How do you get a small protein to hold on to a surface where greasy side chains sit among charged ones? It has to cover the nonpolar patches while offering a partner to any polar group that it takes away from water. That was the problem at our site, a stretch of helices and loops on KdsC, the 3-deoxy-D-manno-octulosonate 8-phosphate phosphatase from Gammaproteobacteria.

Here is the target: MAMQLPPIDVQNLRLMAFDVDGVMTDGRLLFGPNGEELKVFNTLDGHGLKKLAASGVTLAIITGRNSPMVAKRAADLGIKHVIQGREDKGVALEALADSLNMRASETGYAGDDEPDVSALLWAQLSFAPNNAHDCAKNAANHITVRRGGEGAVREICDAILALRSPA

And here is the starting minibinder, 72 residues long: MSDEMLRRKTEALLEKFYEALAAGKITGEQRAYVERKVAEIEKLVREGDLAEAFNRVKSLAYMPGLAEYINQ

Computed backbone of the complex, before any changes:
Amino acid sequence: MAMQLPPIDVQNLRLMAFDVDGVMTDGRLLFGPNGEELKVFNTLDGHGLKKLAASGVTLAIITGRNSPMVAKRAADLGIKHVIQGREDKGVALEALADSLNMRASETGYAGDDEPDVSALLWAQLSFAPNNAHDCAKNAANHITVRRGGEGAVREICDAILALRSPA
Amino acid sequence: MSDEMLRRKTEALLEKFYEALAAGKITGEQRAYVERKVAEIEKLVREGDLAEAFNRVKSLAYMPGLAEYINQ
Repeated sequence: MAMQLPPIDVQNLRLMAFDVDGVMTDGRLLFGPNGEELKVFNTLDGHGLKKLAASGVTLAIITGRNSPMVAKRAADLGIKHVIQGREDKGVALEALADSLNMRASETGYAGDDEPDVSALLWAQLSFAPNNAHDCAKNAANHITVRRGGEGAVREICDAILALRSPA
Repeated sequence: MSDEMLRRKTEALLEKFYEALAAGKITGEQRAYVERKVAEIEKLVREGDLAEAFNRVKSLAYMPGLAEYINQ
């Protein structure tokens, strides 16, 4: 069943920010002797993100971890706004939006866990992947059919693009 | 949600912030932050920008360290 997004919220969307772990990934961490060594991203998501950016939406990443893999993935996708090491997702999202002269009513957010709740509530258009914690699902306006790391981000991008592009 | 409902819910949450501030439950740098954000939200309400005001106040109410005072 496709998400039913409010057309006005999609039309007003200028900024779409994403958590990484549990949203762009399935939430598992691949640990070795030096800590987290790999992340598994999904190519469906990457394609969707490029299309969403091409439509004029500013993309951002806000993550509680500090990972060179996230920086590399963002660079490969052309995502210029990467905020790492921040557990206070709502504060970070609001500060980013303010710096871009963008409002909560023009902002979207996708998150999966307790640190994301204030950002999910702040953003007008908010999403939780199907495998998100209940606290994020309860805070988000929309829940994806697909799981984090398994196309949830692509699903979000496709749903937004369906309403931004005249048929 | 109607403008009437958005205003009512926003003002109810703002009142909880004022009560917490008056009771001295929010201190230090967090107090200054909350005071600034509440003032911004009140300005939005006065200007009739009720959806924006509501989004901001509900997010503020769920921030770590504030939820226990506001959402009880």

The structures were computed, as was every verdict on whether a change helped or hurt binding; nothing was measured. Each design was made from, and compared with, the best one so far, which I'll call the working design.

## Design 1: E52K

The complex with the binder bearing E52K was predicted to be far looser than the starting one. On binder helix 3, E52 had nestled against a target loop, forming a salt bridge with R103 and hydrogen bonds to S105 and the backbone of A104 and S105. The variant could not be placed reliably. Lysine cannot accept those bonds and presumably repelled the arginine, so E52 stayed.

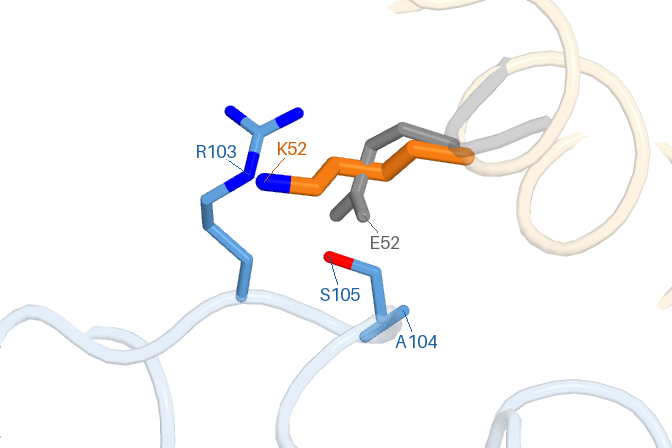
E52K overlaid on the earlier pose, with the old side chain gray, the new one orange, and target R103, A104 and S105 blue. Throughout, dashed lines are the polar contacts of just the one model drawn; a bond that most other predictions lack is treated as absent in the text.

## Design 2: K37N

Introduced into this binder, K37N severely impaired predicted binding. K37, on helix 2, had lain against target E94 in a salt bridge. No dependable arrangement emerged with asparagine, which is neutral and was probably too short to stand in.

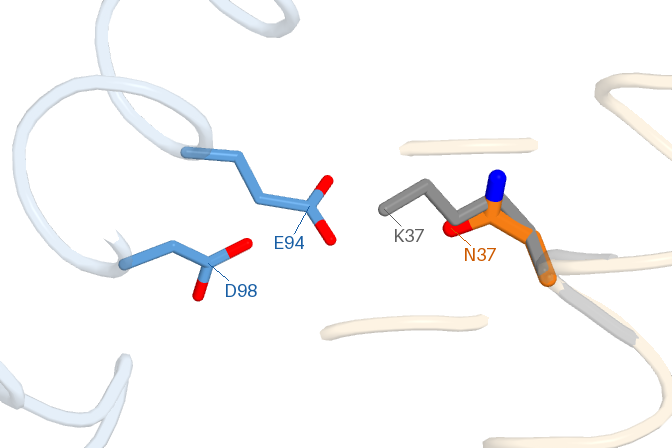
K37N on the earlier pose, with target E94 and D98.

## Design 3: A51Q

Our model estimated that A51Q boosted binding greatly. The alanine, on helix 3, had made no lasting contact, whereas glutamine rested against target Q124. A longer polar side chain apparently reached a polar neighbour that a methyl group could not. This became the working design.

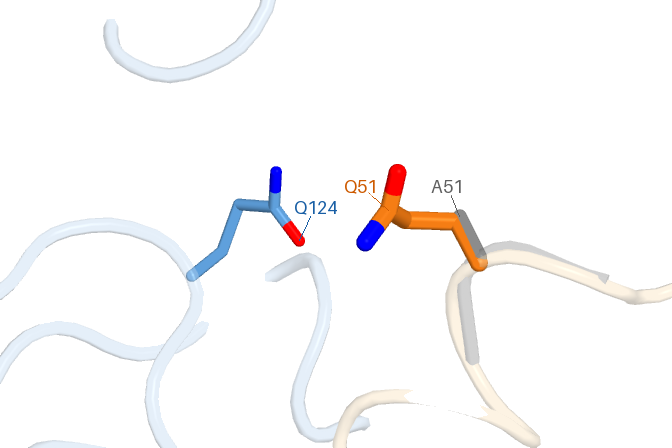
A51Q beside target Q124.

## Design 4: K37L+D49N+R56Y

With K37L+D49N+R56Y, the modelled complex was much looser than with the working design. K37 and helix 3's R56 had both paired with target E94, and the binder's loop residue D49 with target R103. All three became neutral, and the binder's placement turned uncertain. Losing the salt bridges is a plausible cause, though we can't divide the blame.

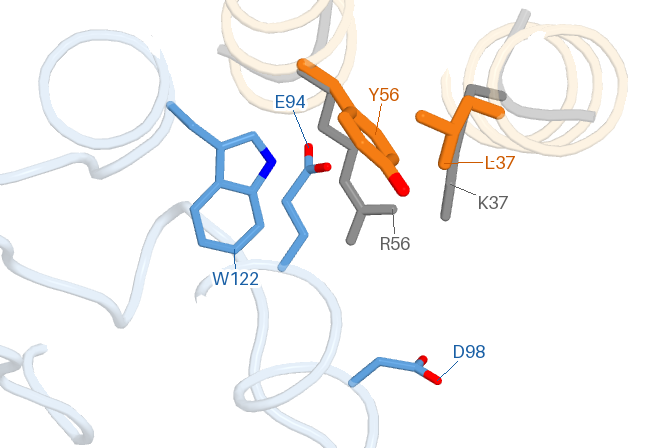
R56Y and K37L with target E94, D98 and W122.

## Design 5: E52V+N55W+S59L

Made together, E52V+N55W+S59L sharply weakened computed binding. These helix 3 residues had all formed hydrogen bonds with the target: E52 to the loop around S105, N55 to Q124, and S59 to the backbone of S118. The model found no convincing fit, perhaps because hydrophobic replacements left those polar groups unsatisfied.

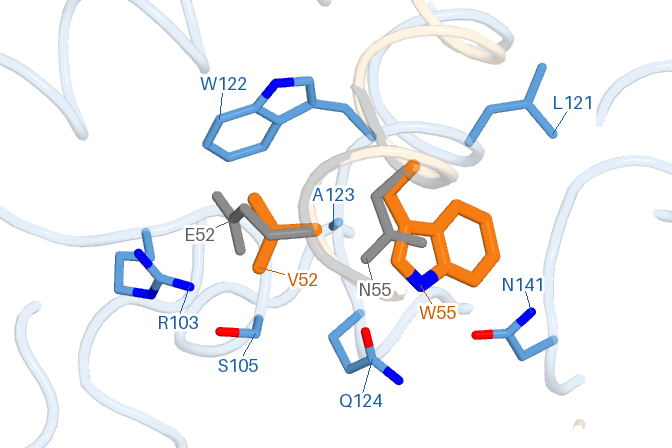
N55W and E52V on the earlier pose, with target residues including R103, S105, W122 and Q124.

## Design 6: M63E

Our model estimated that M63E diminished binding. M63, on helix 3, had touched target V91 at the start but had no regular partner in the working design. Glutamate reached V91 while coming close to target E94. Binder Y62 gained contact with target S118, and binder Y33 left V91. Charge repulsion and that lost packing may have outweighed the gains in this setting.

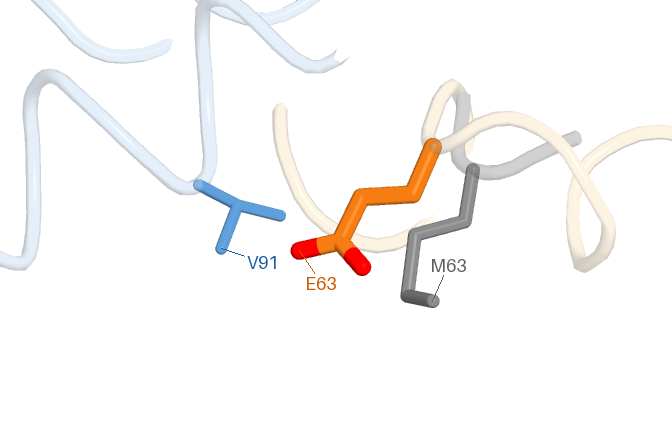
M63E beside target V91.

## Design 7: E40K

The complex bearing E40K was predicted to be far looser. You might have expected otherwise, since E40, on helix 2, had sat near the like charge of target E94. Lysine found no stable partner. Binder N55 gained packing and a backbone hydrogen bond with target W122, and binder R56 a salt bridge with target D98, while Y33 lost target V91. These contacts don't readily explain so large a drop.

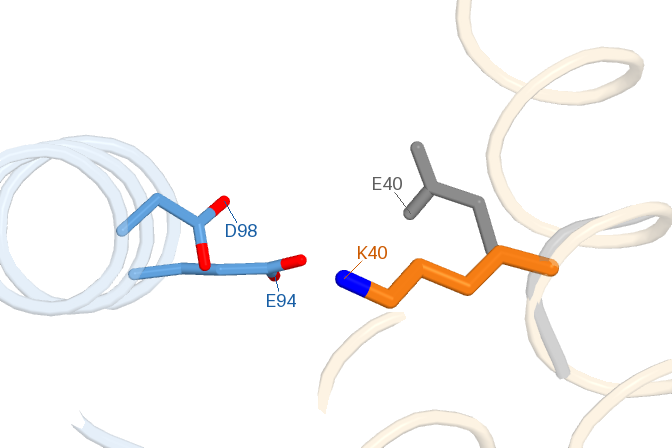
E40K with target E94 and D98.

## Design 8: K37I

Placed in the working design, K37I badly impaired predicted binding and left the binding geometry unresolved. Isoleucine offered hydrocarbon but no charge for target E94. Since polar asparagine had also failed, the long, positive side chain seemed to be what mattered.

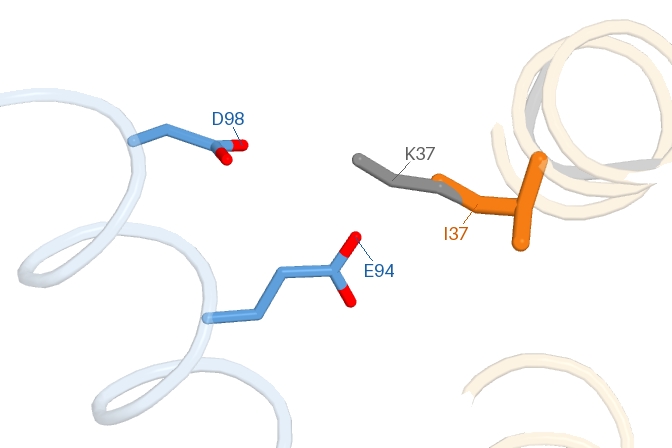
K37I on the earlier pose, with target E94 and D98.

## Design 9: K58F

By our model's estimate, K58F greatly diminished binding. K58, on helix 3, had leaned on target L121, which might seem a good partner for phenylalanine. Yet no trustworthy complex emerged. Perhaps a rigid ring could not fit where the flexible lysine had lain.

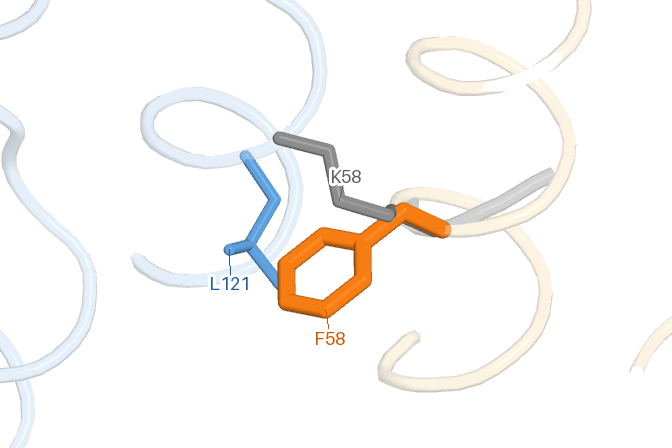
K58F on the earlier pose, beside target L121.

## Design 10: N55W

The binder bearing N55W alone was expected to form a far looser complex. Asparagine had hydrogen-bonded to target Q124, and with tryptophan the model could not settle on a placement. The bulky ring probably sacrificed that bond and crowded the interface.

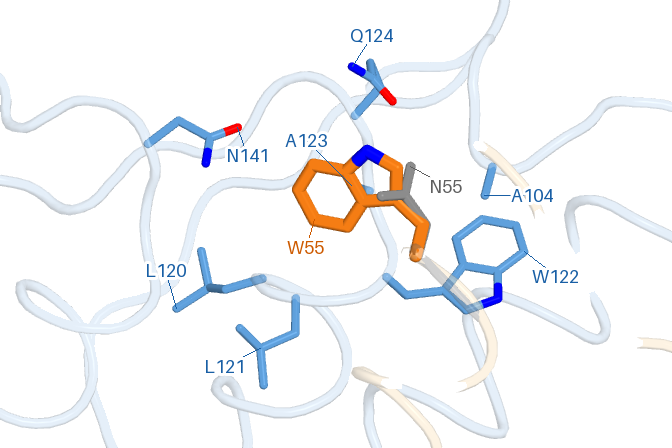
N55W on the earlier pose, with target residues including L121, W122 and Q124.

## Design 11: Q51H

Introducing Q51H strongly impaired modelled binding. Glutamine's contact with target Q124 disappeared, and histidine made no steady one in its place. Like the original alanine, it may have lacked the necessary reach and flexibility, so Q51 was kept.

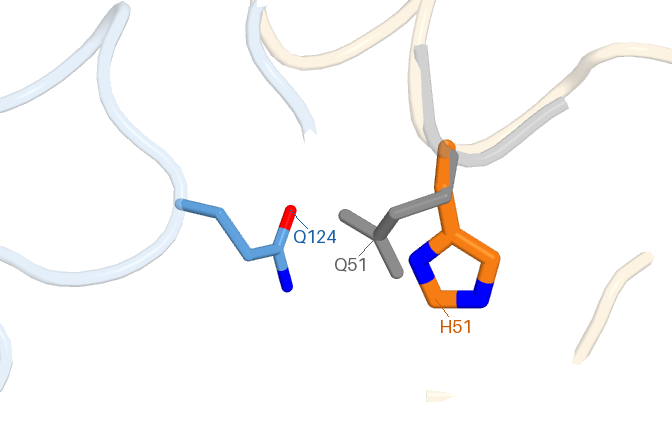
Q51H with target Q124.

## Design 12: Y33R

Our model estimated that Y33R cut binding sharply. Y33, on helix 2, had covered target V91, and the variant's contacts were too uncertain to read. A charged arginine was plausibly a poor substitute for an aromatic ring beside that valine.

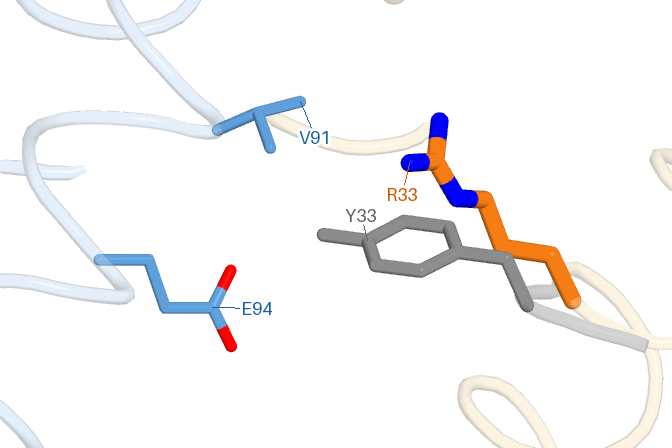
Y33R with target V91 and E94.

## Design 13: Y33E+N55R+S59V

With Y33E+N55R+S59V, the predicted complex was much looser, and its structure doubtful. Previously, Y33 had met target V91, N55 had bonded to target Q124, and S59 had tucked against target W122 while bonding to the S118 backbone. Valine has no hydroxyl for that last job, but any of the changes could have contributed.

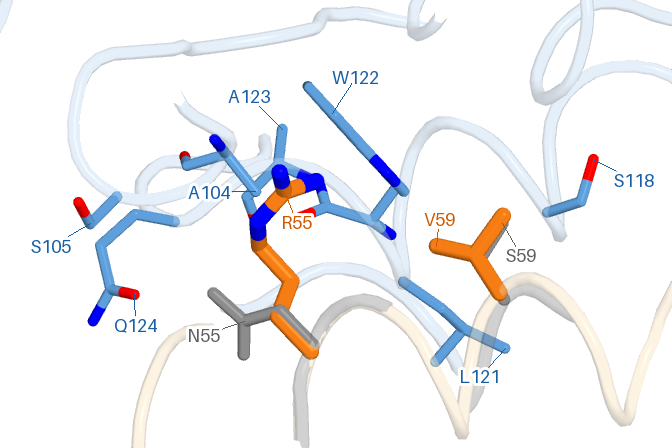
N55R and S59V on the earlier pose, with target residues including S118, W122 and Q124.

## Design 14: R36E+E40K+M63E

Introduced together, R36E+E40K+M63E improved predicted binding. Position 36, on helix 2, had no persistent target contact before or after. E40K removed the like charge near target E94, and E63 met target V91 as Y33 left it. N55 gained a hydrogen bond to the target's W122 backbone, while R56 lay against W122 and paired with target D98.

Remember that E40K and M63E had each lost alone. Here E63 no longer sat close to target E94, and R36E may have offset the charge reversal one helical turn away at position 40. But R36E was never tried alone, so the credit belongs to the combination, which was carried forward whole.

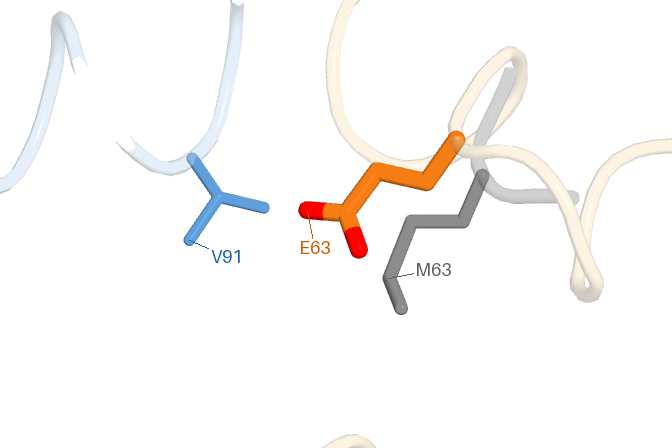
M63E with target V91.

## Design 15: N55R

Our model estimated that N55R greatly reduced binding. In the new working design, N55 had hydrogen-bonded to target Q124 and the W122 backbone. Arginine gave no credible docking. It can donate hydrogen bonds too, so, as with tryptophan, size may have been the trouble.

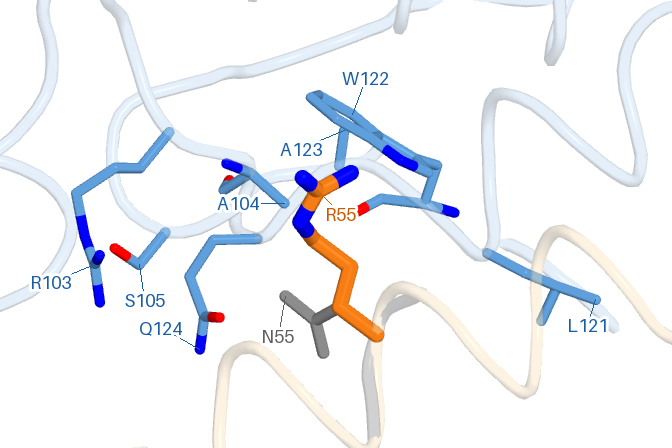
N55R on the earlier pose, with target residues including R103, W122 and Q124.

## Design 16: P64Q

The complex bearing P64Q was predicted to be tighter. Neither residue at this helix 3 position consistently touched the target. However, neighbouring E63 moved from target V91 to S118, and N55 lost its bond to the target's W122 backbone. Removing proline may have relaxed the helix, although the contacts alone don't account for the gain. P64Q joined the working design.

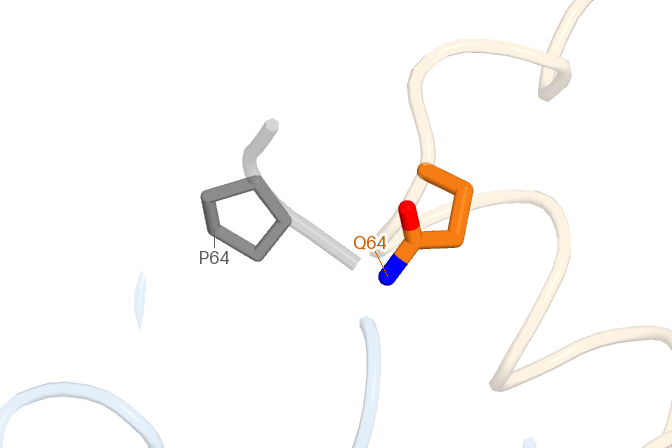
P64Q, with the old binder laid onto the new pose and no target residue near enough to draw.

## Design 17: K43R+N55G+E63L

In this binder, K43R+N55G+E63L heavily impaired computed binding, leaving no reliable placement. K43, on helix 2, had lacked a regular target partner, while N55 had bonded to target Q124 and E63 had touched target S118. Glycine removes the bonding side chain and tends to destabilize helices, which makes it a suspect, though it was not tested separately.

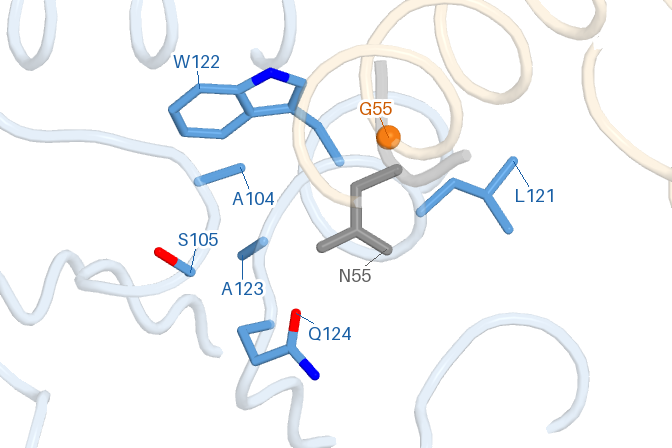
N55G with target residues including L121, W122 and Q124.

## Design 18: K37E+L66I+A67E

Our model estimated that K37E+L66I+A67E diminished binding by a wide margin, and it could not position the variant with any certainty. L66 and A67, on helix 4, had made no sustained target contact. K37E replaced a partner of target E94 with a like charge. That fits the earlier losses at position 37, although the helix 4 changes may also have mattered.

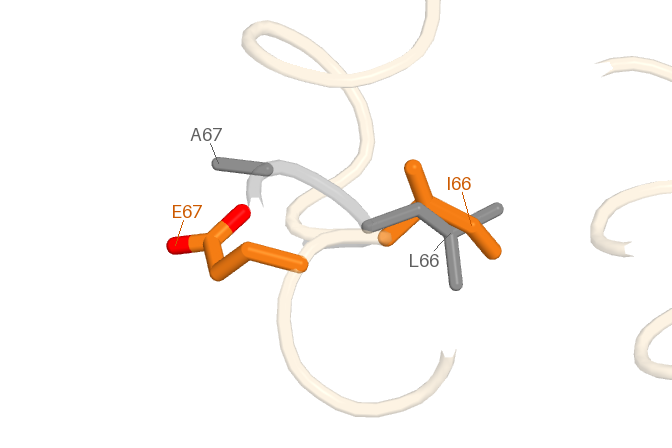
A67E and L66I on the earlier pose, with no target residue near enough to draw.

## What this target wants

The best overall was design 16, carrying R36E+E40K+A51Q+M63E+P64Q. It was predicted to bind far better than the start, with a confidently modelled interface.

Here is its sequence: MSDEMLRRKTEALLEKFYEALAAGKITGEQRAYVEEKVAKIEKLVREGDLQEAFNRVKSLAYEQGLAEYINQ

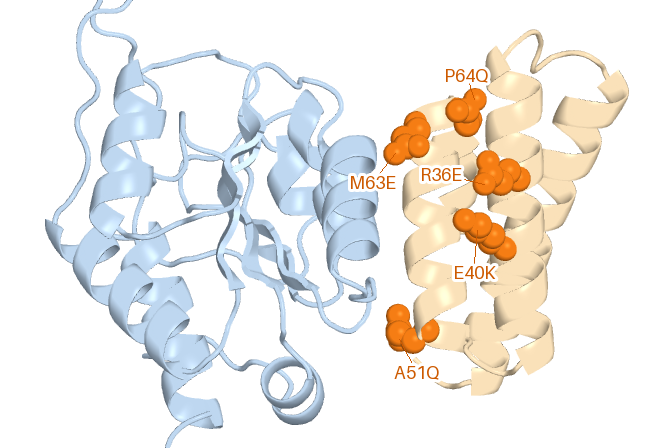
The whole final complex, with the target pale blue, the binder pale orange, and side chains that differ from the start as orange spheres.

So what should you take away? The predictions favored a binder that answered the target's charges, with positive K37 and R56 facing target E94, and negative D49 and E52 facing target R103. Along binder helix 3, they favored polar side chains of suitable length: E52 for the target's A104 and S105 backbone, Q51 and the compact N55 for target Q124, and small S59 for the target's S118 backbone. The target's nonpolar V117, L121 and W122 were covered by the binder's aromatic Y62 together with K58, R56 and S59. Bear in mind that Y62 was never varied, and D49, R56 and S59 changed only in groups.

Around that core, the predictions favored E36, K40 and E63 as a set, and glutamine over proline at position 64. They argued against removing the charge of K37, reversing that of E52, putting bulky residues at 55, or using histidine at 51, phenylalanine at 58 or arginine at 33. Above all, they favored keeping the polar partners in place, since every design that traded one for a hydrophobic residue was predicted to bind far worse.